# A nanobody against the UPF0102 protein H3C66_05590

The nanobody covers a surface of the Patescibacteria bacterium UPF0102 protein H3C66_05590 that is made of strands, neighboring helices and a loop, where aromatic and aliphatic side chains lie among polar and charged ones. None of these binders has been made or assayed, and all structures and binding effects are predictions.

Target sequence: MTVSVKQPLKLKKKASTSAQSKRKLGQYGEYRAAQFLLSLGFYILDRNVAIGGGELDLVAWDQPHQELVFIEVKTRRQSYSGDPSFAVNHRKLRAVIRAAKAYASRHFLNQVPCRIDLITIVLGRVQHYPNISWGVLK

Starting nanobody: QVQLQESGGGLVQAGGSLRLSCAASGSISRFVRMGWYRQAPGKQRELVAVIIVDYANYADSVKGRFTISRDNAKNTVYLQMDSLRPEDTAVYYCNAKEGLNLTESYWGQGTQVTVSS

A model of the two together, with the target as the first chain:
Amino acid sequence: MTVSVKQPLKLKKKASTSAQSKRKLGQYGEYRAAQFLLSLGFYILDRNVAIGGGELDLVAWDQPHQELVFIEVKTRRQSYSGDPSFAVNHRKLRAVIRAAKAYASRHFLNQVPCRIDLITIVLGRVQHYPNISWGVLK
Amino acid sequence: QVQLQESGGGLVQAGGSLRLSCAASGSISRFVRMGWYRQAPGKQRELVAVIIVDYANYADSVKGRFTISRDNAKNTVYLQMDSLRPEDTAVYYCNAKEGLNLTESYWGQGTQVTVSS
Repeated sequence: MTVSVKQPLKLKKKASTSAQSKRKLGQYGEYRAAQFLLSLGFYILDRNVAIGGGELDLVAWDQPHQELVFIEVKTRRQSYSGDPSFAVNHRKLRAVIRAAKAYASRHFLNQVPCRIDLITIVLGRVQHYPNISWGVLK
Repeated sequence: QVQLQESGGGLVQAGGSLRLSCAASGSISRFVRMGWYRQAPGKQRELVAVIIVDYANYADSVKGRFTISRDNAKNTVYLQMDSLRPEDTAVYYCNAKEGLNLTESYWGQGTQVTVSS
């Protein structure tokens, strides 16, 4: 059912300061990620797309490599000892893959080359990890 | 507000060629994705060709016969249709989508293509 999107929606208006801060941090992260992608010659096609039972943070066209790119954005206020790439676990990656395939199908892009990238923003520092799907997207 | 206008449709015999044009009322350089769709009587609208910046992709049914292109200086996207078949008979629609942090999509009114045996 459509129930489980609800926690953020239910708390949107009078959300606690912590929940509001996380939302603002996520919006900042997506803005920074988009600016970074534009600097690489990408074009932003879509953002915050709920589809296929998952969510796509950014959808972009990588003009230099002529590839459709689905970008997961992770933002943190402070660094931690783990590799930021560990923030995208196997279950989350599968959800992003499902959403990416659904997006391609809806927009008639099934035969266009595509990949999934991770962008992390920690203390304002942007890191880009290309192609975290390891060829699962074709 | 951008308006798209298709032209170049008409009646043609099987094996013939037509070139469709989609003229925009403003600059098309802002449209990251442009495409051609078609709808035959009693069928759902289907993608024919898409161009993302300068990368073109086609439906399997038209590969090798149709070519999409864009000319930003003329604010026009084209569909060259060669080796036409009766099955290509449809209303053809131009579509454009902005990509720079906007996702608005624009449609033309359509142009009829009829391919006779």

Numbering runs sequentially along each chain and follows no antibody scheme. Each step makes substitutions in the best design so far, called the reference, and is compared with it.

## CDR2 and CDR3 at the starting interface

Initially, CDR2 gathers around target W61, CDR3 lies along target I44 and D46, and CDR1 reaches target Y43, L45 and H107. Framework Y37 and L47 rest on target F108.

Step 1 changes Y to W at position 55, L to T at 100 and N to S at 101, and ranks worse. In CDR2, W55 keeps target W61 and V112 but exchanges Q66 and P113 for L109. In CDR3, the smaller, more polar T100 loses leucine's packing on target L38 and only grazes I44. Binder position 101 has no stable contact either way, so altered packing is the likelier cost.

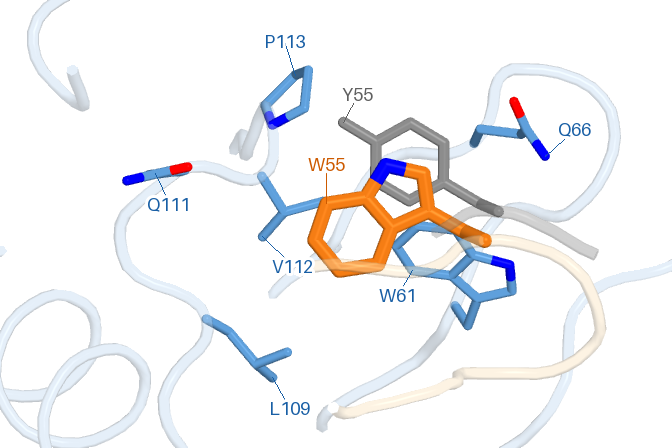
Y to W at position 55 near target W61, L109 and V112, with the old side chain gray, the new one orange and target residues blue. Here and below, any dashes link polar atoms that lie close in one sampled model; a bond that most other predictions lack is treated as absent in the text.

Step 2, G to Y at position 99 and L to F at 102, is predicted to bind more weakly. Y99 lies against target Y43, and F102 meets target L45 and D46 where leucine hardly reached L45. However, glycine's backbone hydrogen bond with target I44 disappears, and the added packing apparently does not compensate.

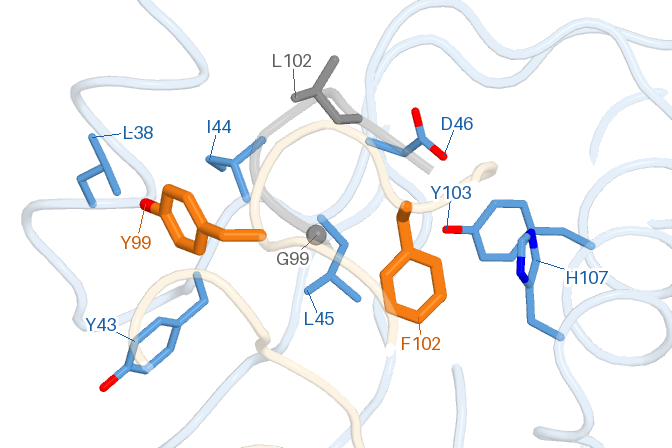
G to Y at position 99 and L to F at 102 near target Y43, I44, L45 and D46, with the old binder overlaid on the new pose.

Step 3 combines V to A at position 53, Y to R at 58 and T to S at 103, and ranks far worse. The variant cannot be placed reliably, so its contacts are unknown. In the reference, V53 sits against target Y43, W61 and Q63, T103 against target D46, and Y58 just reaches target Q111. Shortening the first two may remove useful packing.

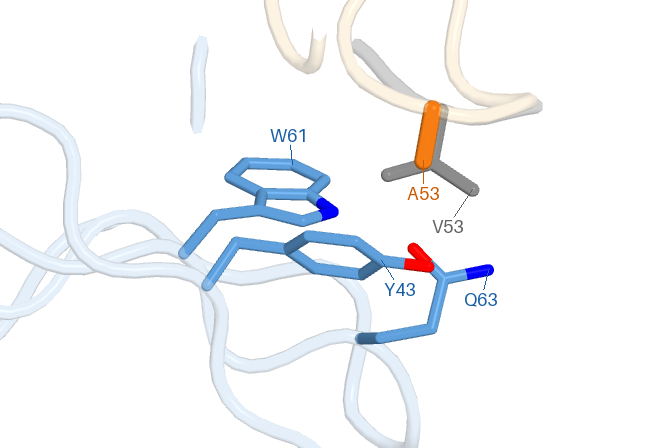
V to A at position 53, with target Y43, W61 and Q63.

In step 4, G to F at position 99 with L to H at 100 is computed to be unfavorable. F99 only brushes target I44, without the backbone bond, and H100 finds no lasting partner in place of target L38. Binder V53 also loses target W61, suggesting that the disturbance spreads to CDR2.

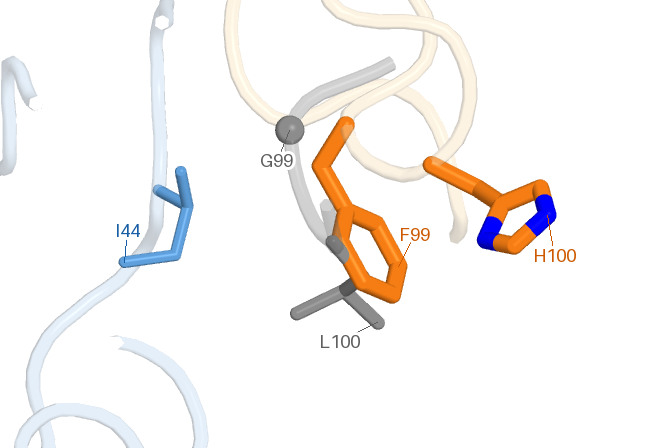
G to F at position 99 and L to H at 100 beside target I44, with the old binder overlaid on the new pose.

Step 5 introduces V to P at position 53, K to T at 97 and L to P at 102, and is predicted to bind far more weakly. No dependable pose emerges. Threonine cannot reproduce the salt bridge from K97 to target D46, and the prolines, which restrict the backbone and lack an amide hydrogen, may distort both loops.

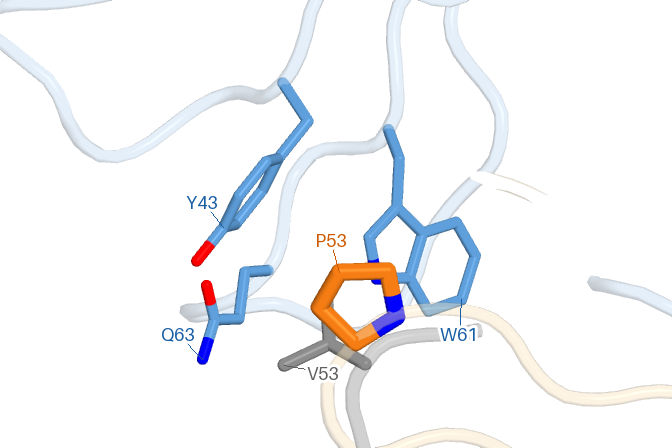
V to P at position 53, with target Y43, W61 and Q63.

Step 6, R to M at position 33, Y to W at 55 and G to L at 99, ranks about the same. M33 loses the hydrogen bond to the target H107 backbone, L99 loses the one to target I44, and W55 retains only target W61 and V112. The pose shifts, separating binder V53 from target W61 and binder K97 from target D46. These losses do not explain the neutral outcome. The starting design remains the reference.

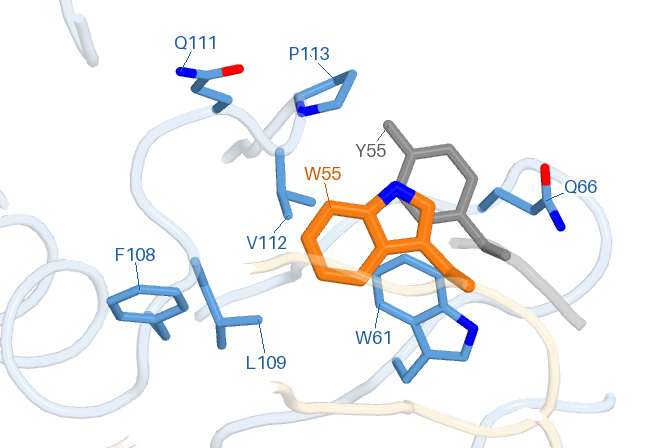
Y to W at position 55, with target W61, Q66, V112 and P113.

## CDR3 along the target strand

Step 7 changes K to A at position 97, L to W at 100 and T to E at 103, and is predicted to bind more tightly. In a shifted pose, W100 leaves target L38 to lie against A34, I44 and R47, and its backbone hydrogen-bonds with those of target I44 and L45. Binder N101 and L102 add backbone bonds with target L45 and D46, respectively, and binder R33 gains a bond to target H107.

A97 gives up the salt bridge with target D46, while E103, replacing a threonine that rested on D46, forms one with target R106. The broad indole may anchor CDR3 where it can pair with the strand, although no substitution is tested alone. All three are carried forward.

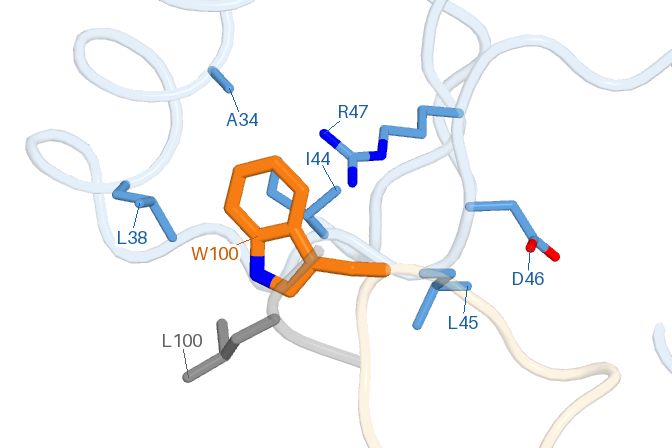
L to W at position 100 among target A34, L38, I44 and R47, with the old binder overlaid on the new pose.

## The W61 patch and the neighboring strand

Step 8, I to V at position 52 and D to N at 54, ranks far worse. In the reference, I52 contacts target W61 and L109, and D54 hydrogen-bonds to target Q63 and Q66. The variant has no reliable placement, and the contacts leave unexplained why such conservative changes cost so much.

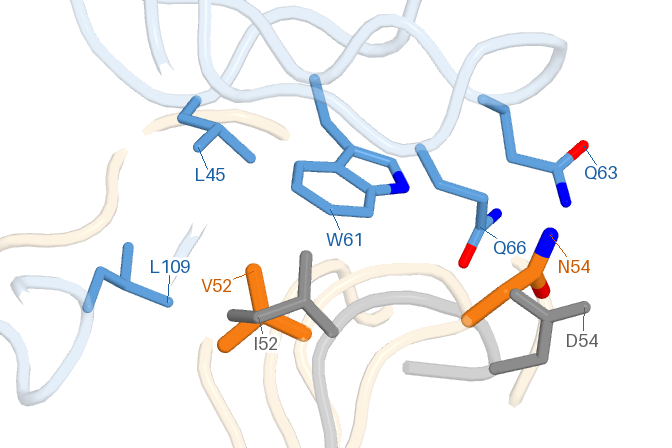
I to V at position 52 and D to N at 54 near target W61, Q63, Q66 and L109, with the variant overlaid on the earlier pose.

Step 9 makes V to F at position 50, V to W at 53 and D to N at 54, and is computed to be strongly unfavorable. Its binding mode is unresolved. V50 only skims target F108 in the reference, but V53 already meets target Y43, W61 and Q63, where tryptophan may not fit. N54, shared with step 8, is also suspect.

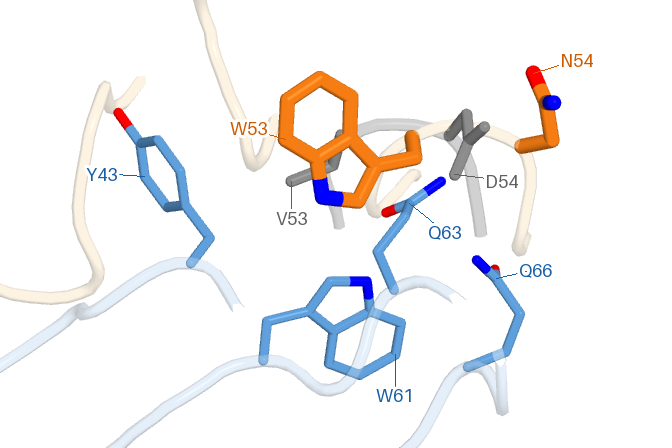
V to W at position 53 and D to N at 54, with target Y43, W61, Q63 and Q66.

With Y to A at position 58, W to Y at 100 and L to F at 102, step 10 is predicted to bind more weakly. Y100 makes only glancing contact with target I44 through R47 and lacks tryptophan's backbone bonds. F102 contacts target L45 and H107 but loses the bond with D46, and binder R33 loses a bond to target H107. A58 grazes target Q111, where tyrosine had no stable contact. Loosened strand pairing is a plausible cause.

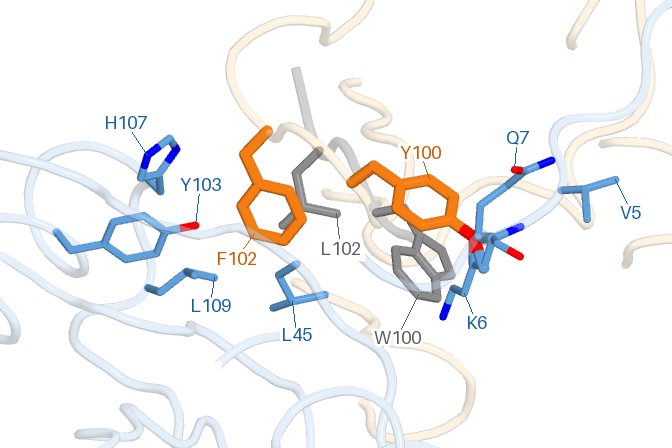
W to Y at position 100 and L to F at 102, with target L45, Y103 and H107.

Step 11, Y to M at position 55 and N to D at 57, ranks worse. M55 still rests on target W61 and V112, and D57, like asparagine, only brushes target F108 and Q111. The contacts offer no explanation, though the lost ring or added charge could matter. The step 7 design stays the reference.

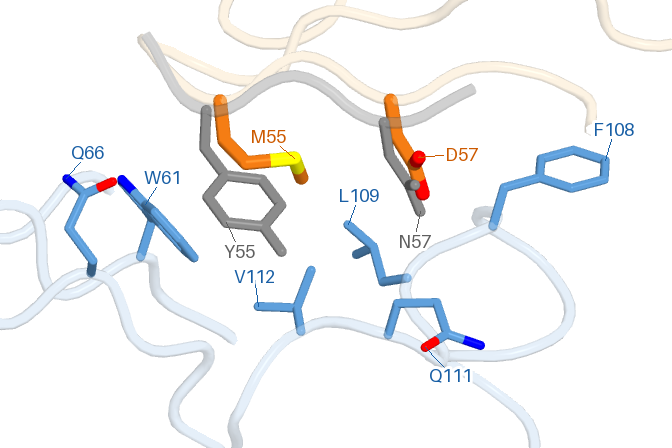
Y to M at position 55 and N to D at 57, with target W61, F108, Q111 and V112.

## Around target H107 and L45

Step 12 changes R to Y at position 33, I to V at 52 and L to V at 102, and ranks better. In CDR1, Y33 both packs against target H107 and hydrogen-bonds to its backbone, where arginine offered hydrogen bonding alone. V102 keeps its packing on target L45 and its bond with D46, while gaining a backbone bond with L45 and contact with H107. Next to it, binder E103 settles against target D46 and V49 and adds a backbone bond with D46.

Valine favors extended backbones, which may help CDR3 follow the strand. V52 retains target W61 and L109, which points suspicion in step 8 toward N54 without proving it. All three substitutions enter the reference.

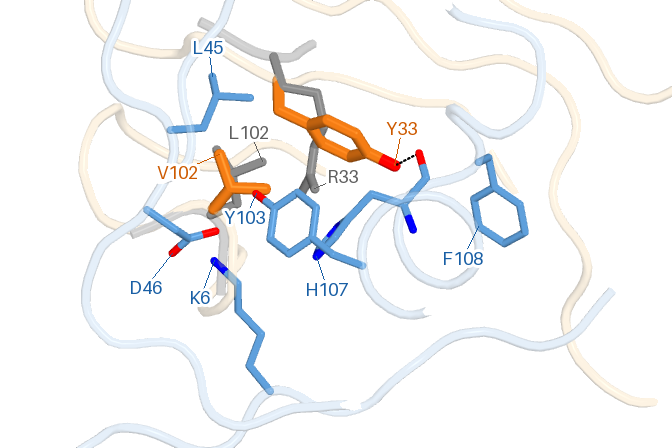
R to Y at position 33 and L to V at 102, with target L45, D46 and H107.

In step 13, V to L at position 52 with D to S at 54 is computed to be favorable. The longer L52 reaches target L45 as well as W61 and L109, and binder Y55 gains target L109. S54 keeps the hydrogen bond to target Q63 but gives up Q66. Fuller hydrophobic packing may account for the gain, and a negative charge at binder position 54 appears dispensable. Both substitutions are kept.

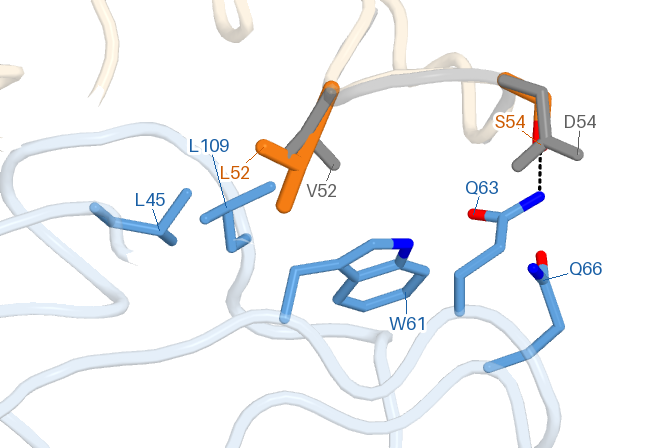
V to L at position 52 and D to S at 54, with target L45, W61, Q63, Q66 and L109.

## CDR3 and the adjoining hydrophobic contacts

Step 14 introduces W to L at position 100, N to R at 101 and V to T at 102, and ranks far worse. L100 keeps a backbone bond with target L45 but moves from A34, I44 and R47 to target L45, Y103 and H107. R101 and T102 lose their backbone bonds and merely graze target D46 and R106, respectively. Binder Y37 and V50 come off target F108, and binder Y55 trades target L109 for P113. Although binder S54 gains a bond to target Q66, CDR3 seems to have slipped out of register.

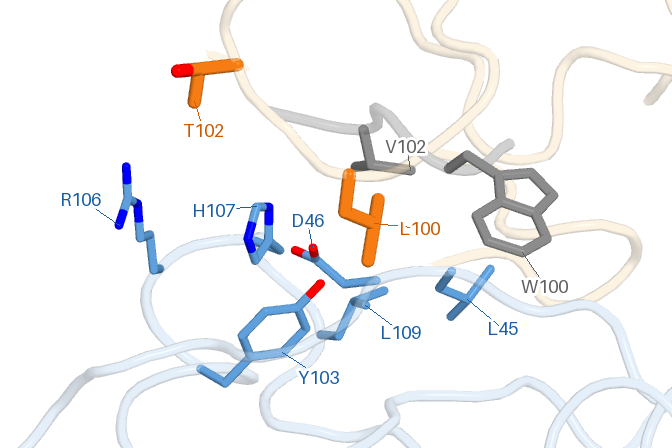
W to L at position 100 and V to T at 102 near target L45, Y103, R106 and H107, with the old binder overlaid on the new pose.

Step 15, L to M at position 52 and E to Y at 103, is predicted to bind far more weakly. No trustworthy pose is found. In the reference, E103 lies close to the like-charged target D46, but it bridges to target R106, hydrogen-bonds to H107 and packs against target V49 and Y103. Tyrosine cannot supply that salt bridge, and flexible M52 may fit target L45, W61 and L109 less well than leucine.

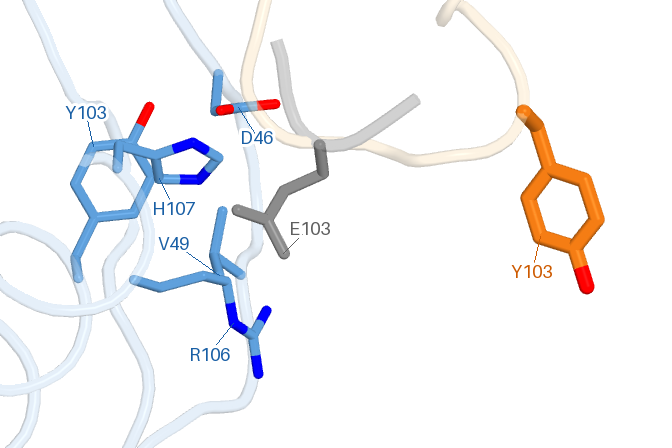
E to Y at position 103 near target D46, V49, R106 and H107, with the variant overlaid on the earlier pose.

Step 16 pairs V to L at position 32 with V to W at 53, and is computed to be strongly unfavorable. Both valines contact target Y43 in the reference, with V32 also on target L45 and V53 on target W61. Enlarging both may crowd this patch, but the variant cannot be positioned well enough to tell.

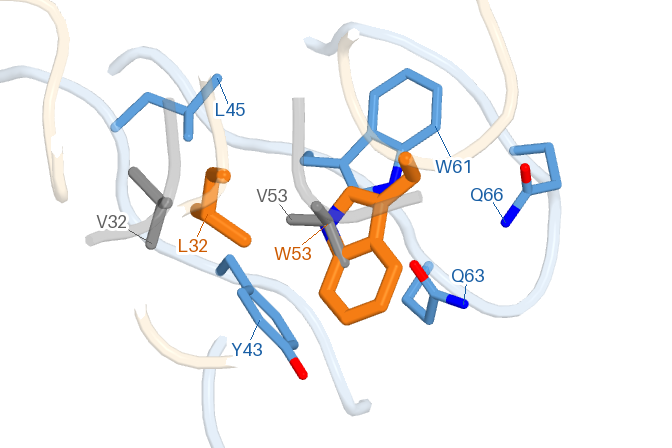
V to L at position 32 and V to W at 53, with target Y43, L45 and W61.

Step 17, W to L at position 100 and E to T at 103, ranks far worse. L100 again moves to target L45, Y103 and H107 and loses the backbone bond with I44. T103 holds none of glutamate's contacts, while binder S54 gains a bond to target Q66. The same displacement in both variants that restore leucine suggests that tryptophan sets the position of the loop.

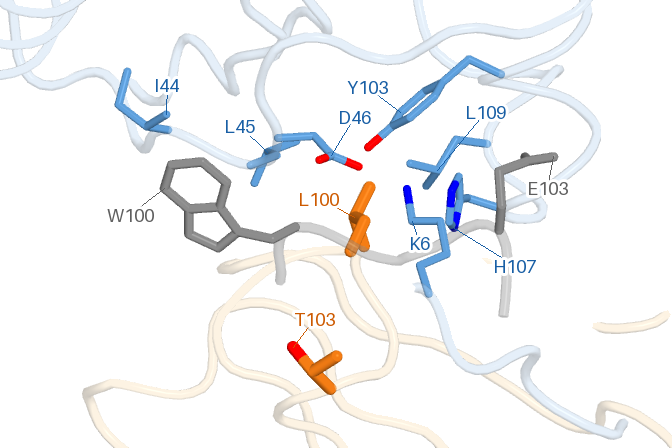
W to L at position 100 and E to T at 103, with target I44, L45, D46, Y103 and H107.

## The whole interface

The step 13 design is the best overall. It ranks far better than the start, and its interface is predicted with confidence. It differs from the start by Y33, L52, S54, A97, W100, V102 and E103.

Final nanobody: QVQLQESGGGLVQAGGSLRLSCAASGSISRFVYMGWYRQAPGKQRELVAVILVSYANYADSVKGRFTISRDNAKNTVYLQMDSLRPEDTAVYYCNAAEGWNVEESYWGQGTQVTVSS

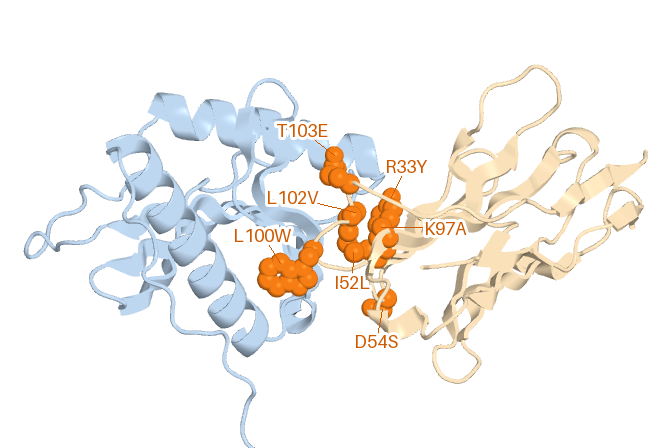
The final complex, with the target pale blue, the binder pale orange and side chains that differ from the start as orange spheres.

The predictions favor a CDR3 whose backbone pairs with target I44 to D46, with tryptophan at position 100 against target A34, I44 and R47, a compact valine at 102, and glutamate at 103 facing target R106. Around target W61, they favor leucine at binder position 52, valine at 53 and tyrosine at 55, with a small polar serine at 54 for target Q63. Binder Y33 supplies a ring and a hydrogen bond at target H107, while binder Y37, L47 and V50 cover target F108.

The predictions disfavor designs that replace W100 with leucine or tyrosine, remove the acid at 103, put alanine, proline or tryptophan at 53, or carry asparagine at 54. Aromatic residues at 99 also fare poorly in the starting design. Because every step changes several residues, these preferences describe combinations more securely than single positions.